# Mutations in a minibinder against DNA polymerase III chi

The target is the DNA polymerase III chi subunit of Plasticicumulans acidivorans.

Target sequence: MPRIDFYLLDSDGEEARLDTACRLVEKAWKQGLRSYLRADTTAEAQALDTRLWTFRKLSFVPHRLQQSGRDAPVLIGTTAVTDDTHPLLVNLGRALPEDFERYQRIVEIVDPDTERREASRVRYKIYRDRGYTPGTIKLK

Starting binder sequence: MSNRPSTDEDYEEAVEILKELWEKVGAFEEEDAEKMREKLRKNVKHLKEVIKLLEKRVKDVEGLLQ

The two are predicted to dock like this:
């Protein structure tokens, strides 16, 4: 059963959302944990792929777009992994992650955008209805 | 200038270290090497700018102490 945490951003910019995701997968990689970084759209996945090169000057996180068919410690996509090779899910997508119980940990990133916040409330309720007690962490 | 060719060699050494790291996890592609070089060049340029700024601030503080 995954540990589920919602990270609440008070930032007014979309860039903070992407940077937060990049920082989380970098921290996980340094600790030996492989991550699936789930974007809402293909364009956002491509933006995350680029951002992992630029978000921190001394960061060199090995990463790949899932659609390339190649493996990496951080995979970026819009759907899900089909196996247990990436036990951390970092979710930026609106829809409930497919087969979310497969992961060991799920981090939900929520920012002030009205539609994304509403979608996250729906996912939170689904997790609660399925017997999970997600944590909530405010980020400054 | 005498520093430019050795700087290029230092970037290649850093790229080789990063390549070796990425190969250990099965993630290296040759296209990544150019992105590593470009990122390293940008980092060095930025550090040079920061060093200039810090030198100015030290000089300002030294002026206030006299």
């Amino acid at each position: 059963m995954p540990r589920i945490d919602f990270y609440l951003l008070d930032s007014d910019g979309e860039e903070a959302r992407l940077d937060t995701a990049c920082r989380l997968v970098e921290k996980a990689w340094k600790q030996g944990l492989r991550s699936y970084l789930r974007a809402d759209t293909t364009a956002e996945a491509q933006a995350l792929d680029t951002r992992l090169w630029t978000f921190r000057k001394l960061s060199f996180v090995p990463h790949r777009l899932q659609q390339s068919g190649r493996d990496a410690p951080v995979l970026i996509g819009t759907t899900a992994v089909t196996d247990d090779t990436h036990p951390l899910l970092v979710n930026l997508g609106r829809a409930l992650p497919e087969d979310f119980e497969r992961y060991q940990r799920i981090v939900e990133i929520v920012d002030p955008d009205t539609e994304r916040r509403e979608a996250s409330r729906v996912r939170y309720k689904i997790y609660r209805d399925r017997g999970y007690t997600p944590g909530t962490i405010k980020l400054k | 200038m005498s520093n430019r060719p050795s700087t290029d060699e230092d970037y290649e050494e850093a790229v080789e270290i990063l390549k070796e790291l990425w190969e250990k996890v099965g993630a290296f592609e040759e296209e990544d090497a150019e992105k590593m070089r470009e990122k390293l060049r940008k980092n060095v340029k930025h550090l040079k700018e920061v060093i200039k700024l810090l030198e100015k601030r030290v000089k300002d503080v030294e002026g206030l102490l006299q």

All structures and effects on binding are computed rather than measured.

## F28->H, E29->N, K35->Q, M36->F

When F28->H, E29->N, K35->Q and M36->F are modeled in the binder's first loop and helix 2, the complex is destabilized. Neither this variant nor the starting design docks reliably, so no contacts explain the loss. The starting design remains the template.

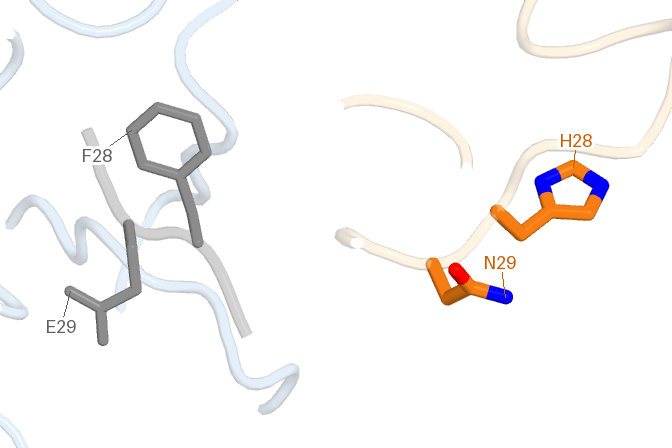
E29->N and F28->H with the old binder laid onto the new pose, old side chains gray and new ones orange; target residues, blue when drawn, are out of range. The close-ups each come from a single predicted structure, whose polar contacts are dashed; a bond that most other predictions lack is treated as absent in the text.

## L21->I, F28->M, K39->F, L40->E

The prediction is that L21->I, F28->M, K39->F and L40->E leave the binder binding less tightly. Replacing a helix 2 leucine with a charge could disturb hydrophobic packing, but the placement is too uncertain to tell.

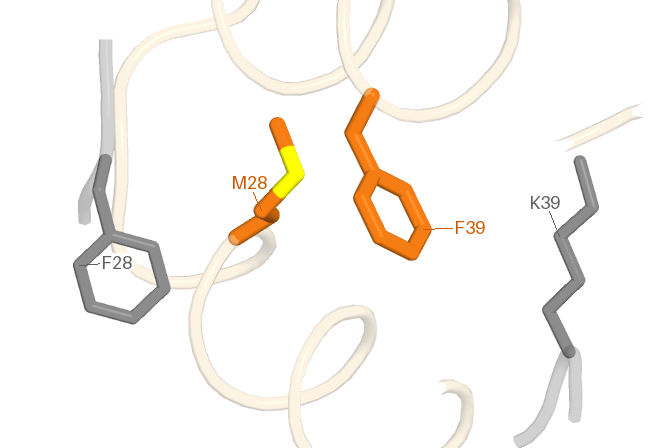
K39->F and F28->M, with the old binder overlaid on the new pose and no target residue nearby.

## G26->S, D32->E, M36->S, K39->L

Predicted affinity following G26->S, D32->E, M36->S and K39->L turns out lower. The loop gives up a flexible glycine and helix 2 a positive charge, with no dependable binding mode emerging.

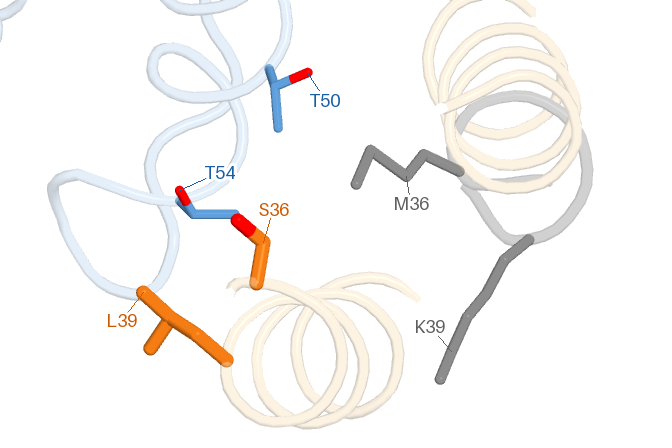
K39->L and M36->S near target T50 and T54, with the old binder overlaid on the new pose.

## L21->M, V25->S, F28->R, D32->T

Modeling L21->M, V25->S, F28->R and D32->T destabilizes the complex. Two hydrophobic side chains around the end of helix 1 become polar or charged, but there is no defined interface to trace the cost to.

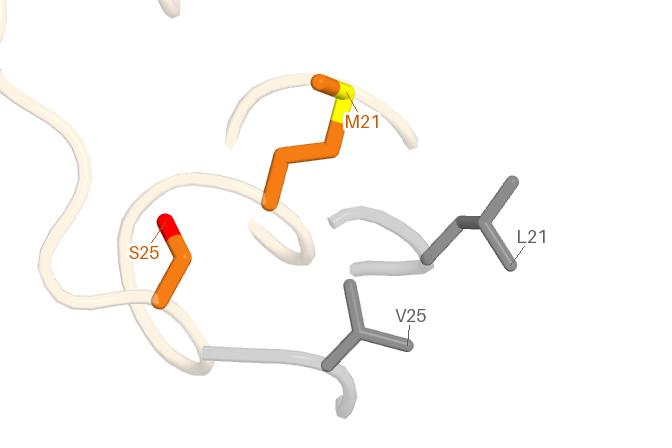
V25->S and L21->M, with the old binder overlaid on the new pose and no target residue in range.

## L18->W, W22->M, K39->V, H46->E

Together, L18->W, W22->M, K39->V and H46->E are expected to leave the binder binding less tightly. In effect, the helix 1 tryptophan moves back one turn. Docking stays unresolved, and so does the cause.

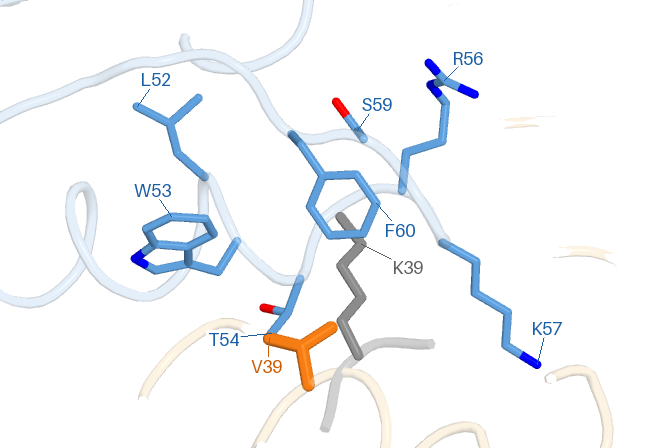
K39->V with target residues including W53, K57 and F60.

## W22->M, K39->M

Computed affinity following W22->M and K39->M turns out lower. Methionine supplies neither tryptophan's broad ring nor lysine's charged tip, though without a trustworthy pose neither loss can be blamed. The template is still the starting design.

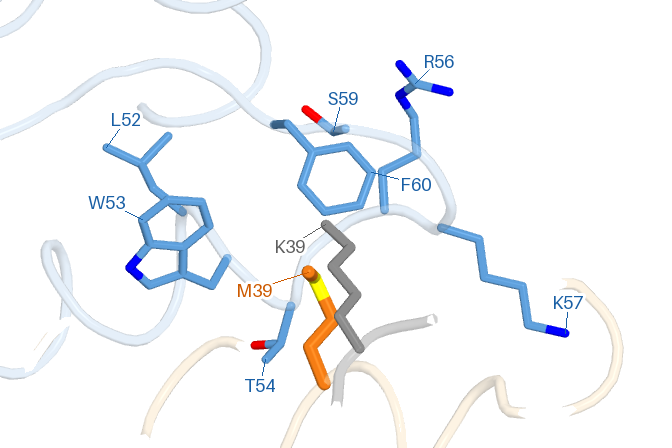
K39->M with target residues including W53, K57 and F60.

## E20->K, L47->P

When E20->K and L47->P are modeled, the complex is greatly stabilized, and this variant becomes the template. The binder now adopts a defined pose, yet neither new residue keeps a contact with the target.

The effect is presumably indirect. Proline restricts the backbone at the start of helix 3 and may help set that helix's position, while K20 reverses a charge on helix 1. Their contributions cannot be separated.

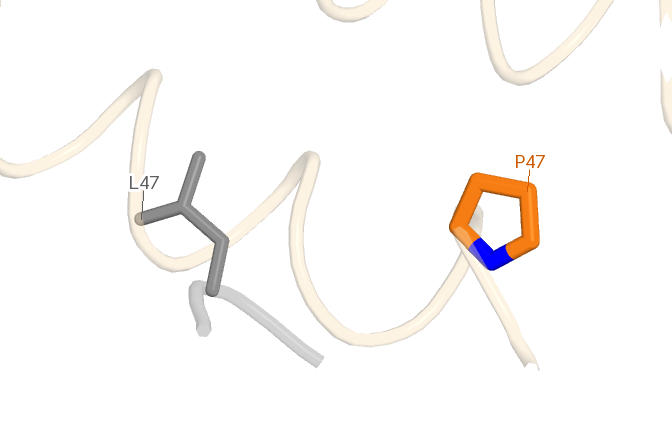
L47->P, with the old binder overlaid on the new pose and no target residue close enough to draw.

## I17->V, E38->K, R57->Q, L64->W

In the prediction, I17->V, E38->K, R57->Q and L64->W leave the binder binding more tightly, and all four join the template. On helix 3, L64 reaches only target Q31, whereas the larger W64 spreads across target W29, K30, Q31 and G32.

Binder R57 sits near the like charges of target K30 and R56. Glutamine may relieve that repulsion, although it gives up a hydrogen bond to the target L58 backbone and most of the contact with target W29. Positions 17 and 38 stay off the interface. Elsewhere, binder V25 meets target W29, and binder V50 and L54 replace W22 against target F60. Broader packing and reduced repulsion are both plausible causes.

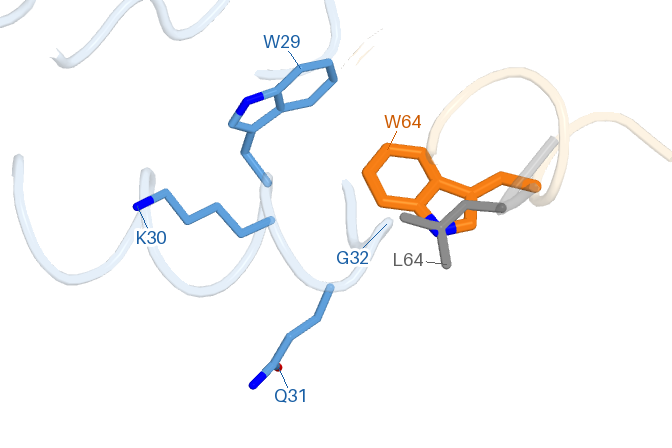
L64->W with target W29, K30, Q31 and G32.

## L21->I, E31->K, L54->F, V58->L

Predicted affinity following L21->I, E31->K, L54->F and V58->L turns out higher, making this variant the template. Binder I21 still rests on target W29, and F54 keeps the contact with target F60, now between two aromatic side chains. Binder position 58 stays clear of the target.

E31->K removes a salt bridge to target R64, but binder E29 takes over that pairing. Binder M36 gains target F60, while V50 shifts from it to target L58. The benefit may come from this rearrangement as a whole.

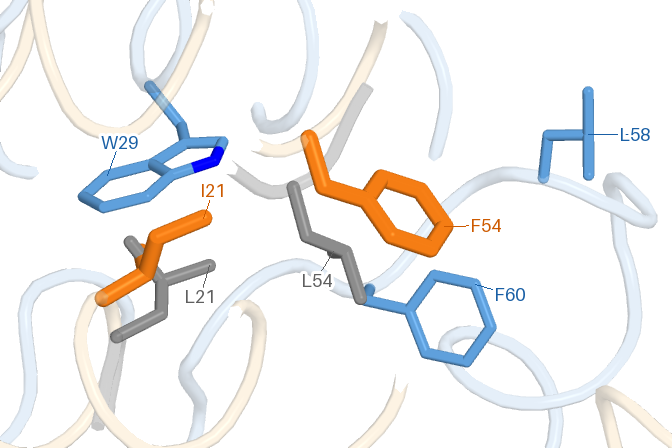
L21->I and L54->F with target W29, L58 and F60.

## E29->Q, F54->L

When E29->Q and F54->L are modeled, the complex is essentially unaffected, and the template is kept. In the loop, Q29 loses the salt bridges to target R64 and R70 but still lies against both and hydrogen-bonds to R64. L54 loses touch with target F60, and the contacts of binder M36 with target F60 and binder V50 with target L58 lapse. Neither the charge at 29 nor the ring at 54 appears essential.

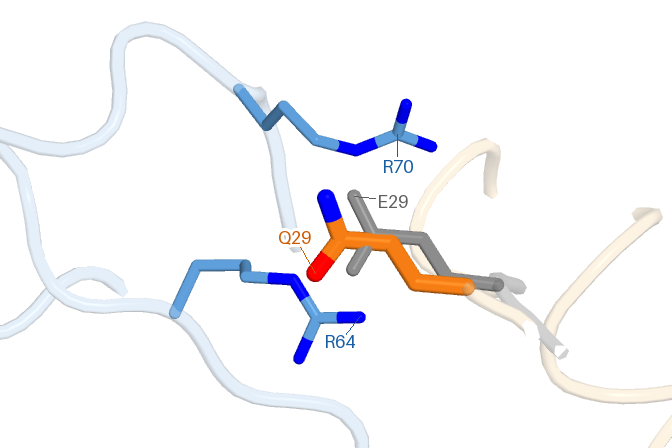
E29->Q with target R64 and R70.

## E29->P, K35->W, V61->W, W64->L

E29->P, K35->W, V61->W and W64->L are predicted to leave the binder binding far less tightly, and are not kept. P29 forfeits both salt bridges and only grazes target R64. L64 just brushes target G32, where tryptophan covers four residues. Binder V25 and V50 also lose packing.

The new tryptophans do add contacts, W35 with target T50 and W61 with target G32, and binder E30 pairs with target R70. These gains apparently cannot offset the losses in the loop and at the end of helix 3.

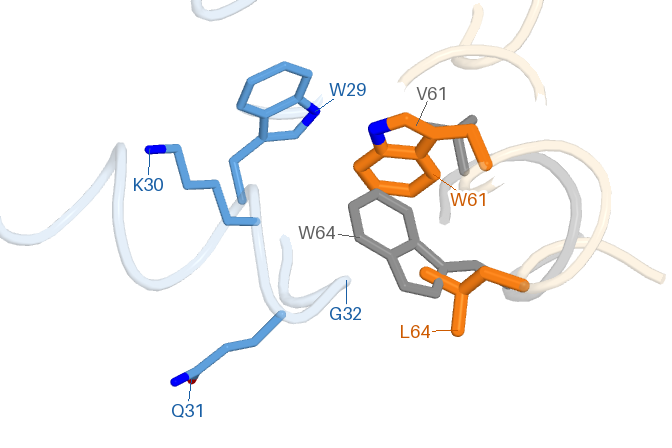
W64->L and V61->W with target W29, K30, Q31 and G32.

## W22->F, F28->I

Modeled affinity following W22->F and F28->I turns out about unchanged, so the template stays. On helix 1, F22 retains packing with target W53, F60 and P62, losing target V61 and the hydrogen bond to the target F60 backbone. Aromatic bulk thus seems to matter more here than that bond. Binder position 28 is peripheral with either side chain.

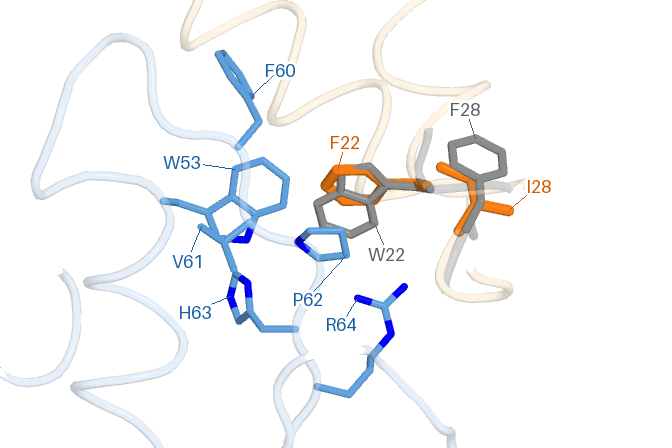
W22->F and F28->I with target residues including W53, F60, P62 and R64.

## V25->A, L40->F, N43->Q, V50->Q

Modeling V25->A, L40->F, N43->Q and V50->Q strongly destabilizes the complex, and the variant is dropped. Binder V25 nestles among target W29, P62 and P73, and the shorter alanine no longer reaches P62. Polar Q50 scarcely meets target L58, although binder V44 now does.

F40 and Q43 keep their respective partners, target F60 and K57, but binder M36 loses F60, perhaps crowded out by the new ring. A poorer hydrophobic fit is the likely explanation.

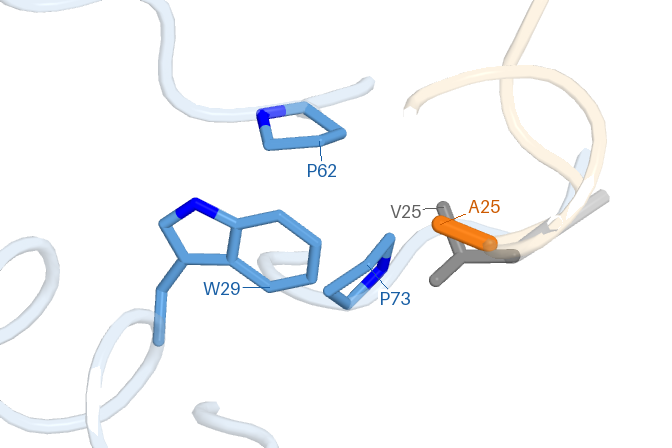
V25->A with target W29, P62 and P73.

## V25->W, D32->W, M36->F, V50->M

With V25->W, D32->W, M36->F and V50->M, the binder is expected to bind far less tightly, and the template stands. W25 reaches target A72 but loses target W29. W32 trades a salt bridge with target R64 for packing on target W53 and H63. F36 loses target F60, and M50 leaves target L58. Binder A27 and E29 also lose packing, suggesting that the added bulk displaces the loop.

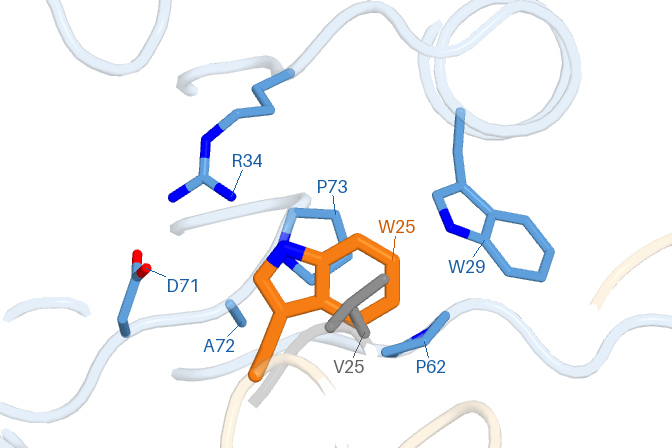
V25->W with target residues including W29, P62, A72 and P73.

## A27->H, D32->Q, K39->E, W64->N

Predicted affinity following A27->H, D32->Q, K39->E and W64->N turns out far lower, and none is carried forward. The variant no longer docks reliably, so only the template's contacts offer clues.

There, K39 on helix 2 hydrogen-bonds to the backbone of target W53, R56 and S59 while lying along target W53, K57 and F60. Lysine's ammonium group suits backbone carbonyls, which glutamate would repel. The other mutations remove the D32 charge and the W64 ring, and enlarge A27, whose backbone bonds to target R64. Any of these could contribute.

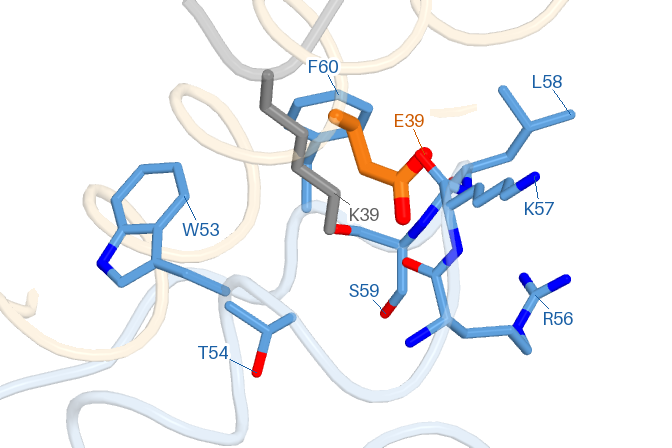
K39->E with target residues including W53, R56 and S59, the variant overlaid on the template's pose.

## L18->F, E29->Y, K35->Y, V61->Y

When L18->F, E29->Y, K35->Y and V61->Y are modeled, the complex is greatly destabilized, and the template is retained. F18 still meets target F60, Y35 still meets target W53, and Y61 adds target G32. Y29 replaces the salt bridges with a hydrogen bond to target R70.

Elsewhere, binder W22 loses its hydrogen bond, V50 leaves target L58, and W64 leaves target W29. Since neutral glutamine is tolerated at 29, crowding by the rings seems a likelier cause than lost charge alone.

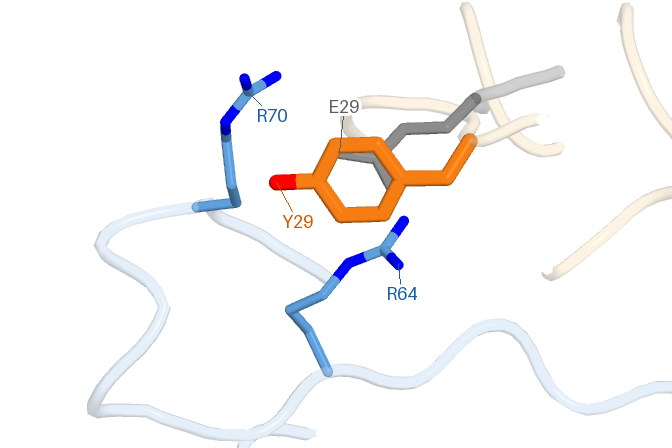
E29->Y with target R64 and R70.

## E29->Q, L53->G, F54->M, Q57->M

As computed, E29->Q, L53->G, F54->M and Q57->M leave the binder binding about as tightly, and the template is unchanged. Q29 again hydrogen-bonds to target R64, and G53 gives up only a marginal contact with target L58. M54 maintains packing on target F60, while M57 adds target K30 to its contact with target W29, for no evident net gain.

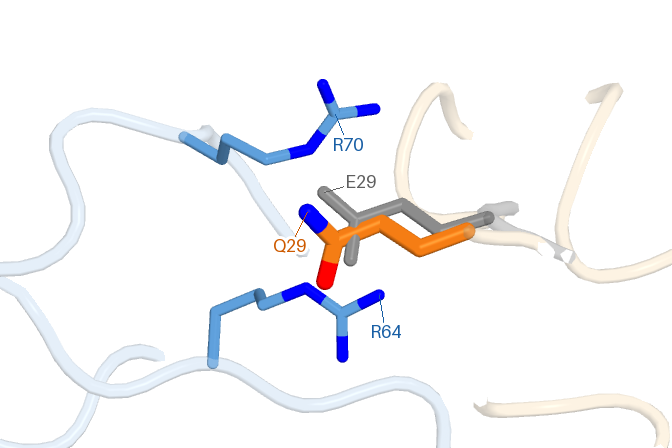
E29->Q beside target R64 and R70.

## The mutations carried forward

The best design combines I17->V, E20->K, L21->I, E31->K, E38->K, L47->P, L54->F, R57->Q, V58->L and L64->W. It is predicted to bind far better than the start, through a confidently modeled interface.

Final sequence: MSNRPSTDEDYEEAVEVLKKIWEKVGAFEEKDAEKMRKKLRKNVKHPKEVIKLFEKQLKDVEGWLQ

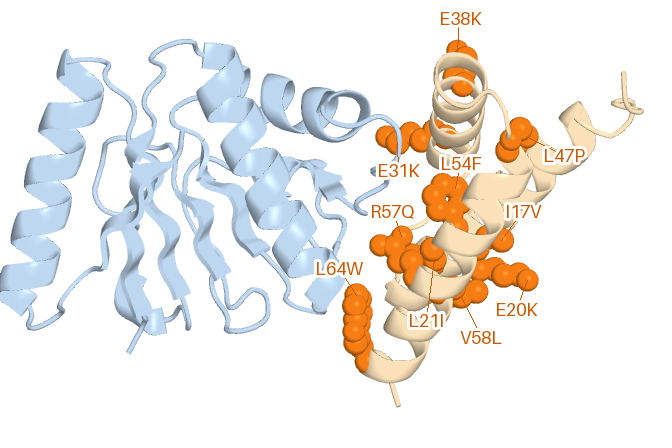
The final complex, with the target pale blue, the binder pale orange and side chains that differ from the start as orange spheres.

The predictions favor hydrophobic cover for two patches. Around target W53 and F60, that means binder L18, M36, L40 and an aromatic at 22, with V50 against target L58. Position 54 accepts phenylalanine, leucine or methionine. Around target W29, it means compact I21, V25 and V61, an uncharged residue at 57, and a broad W64.

Among polar contacts, they favor binder K39 against the target backbone, D32 and the A27 backbone against target R64, and glutamate or glutamine at 29. Binder K20 and P47 are worth keeping together despite lying off the interface.

They disfavor variants that shrink or greatly enlarge V25, replace K39 or W64, or add several aromatic rings to the interface at once. These mutations always appear alongside others, so each individual preference remains an inference.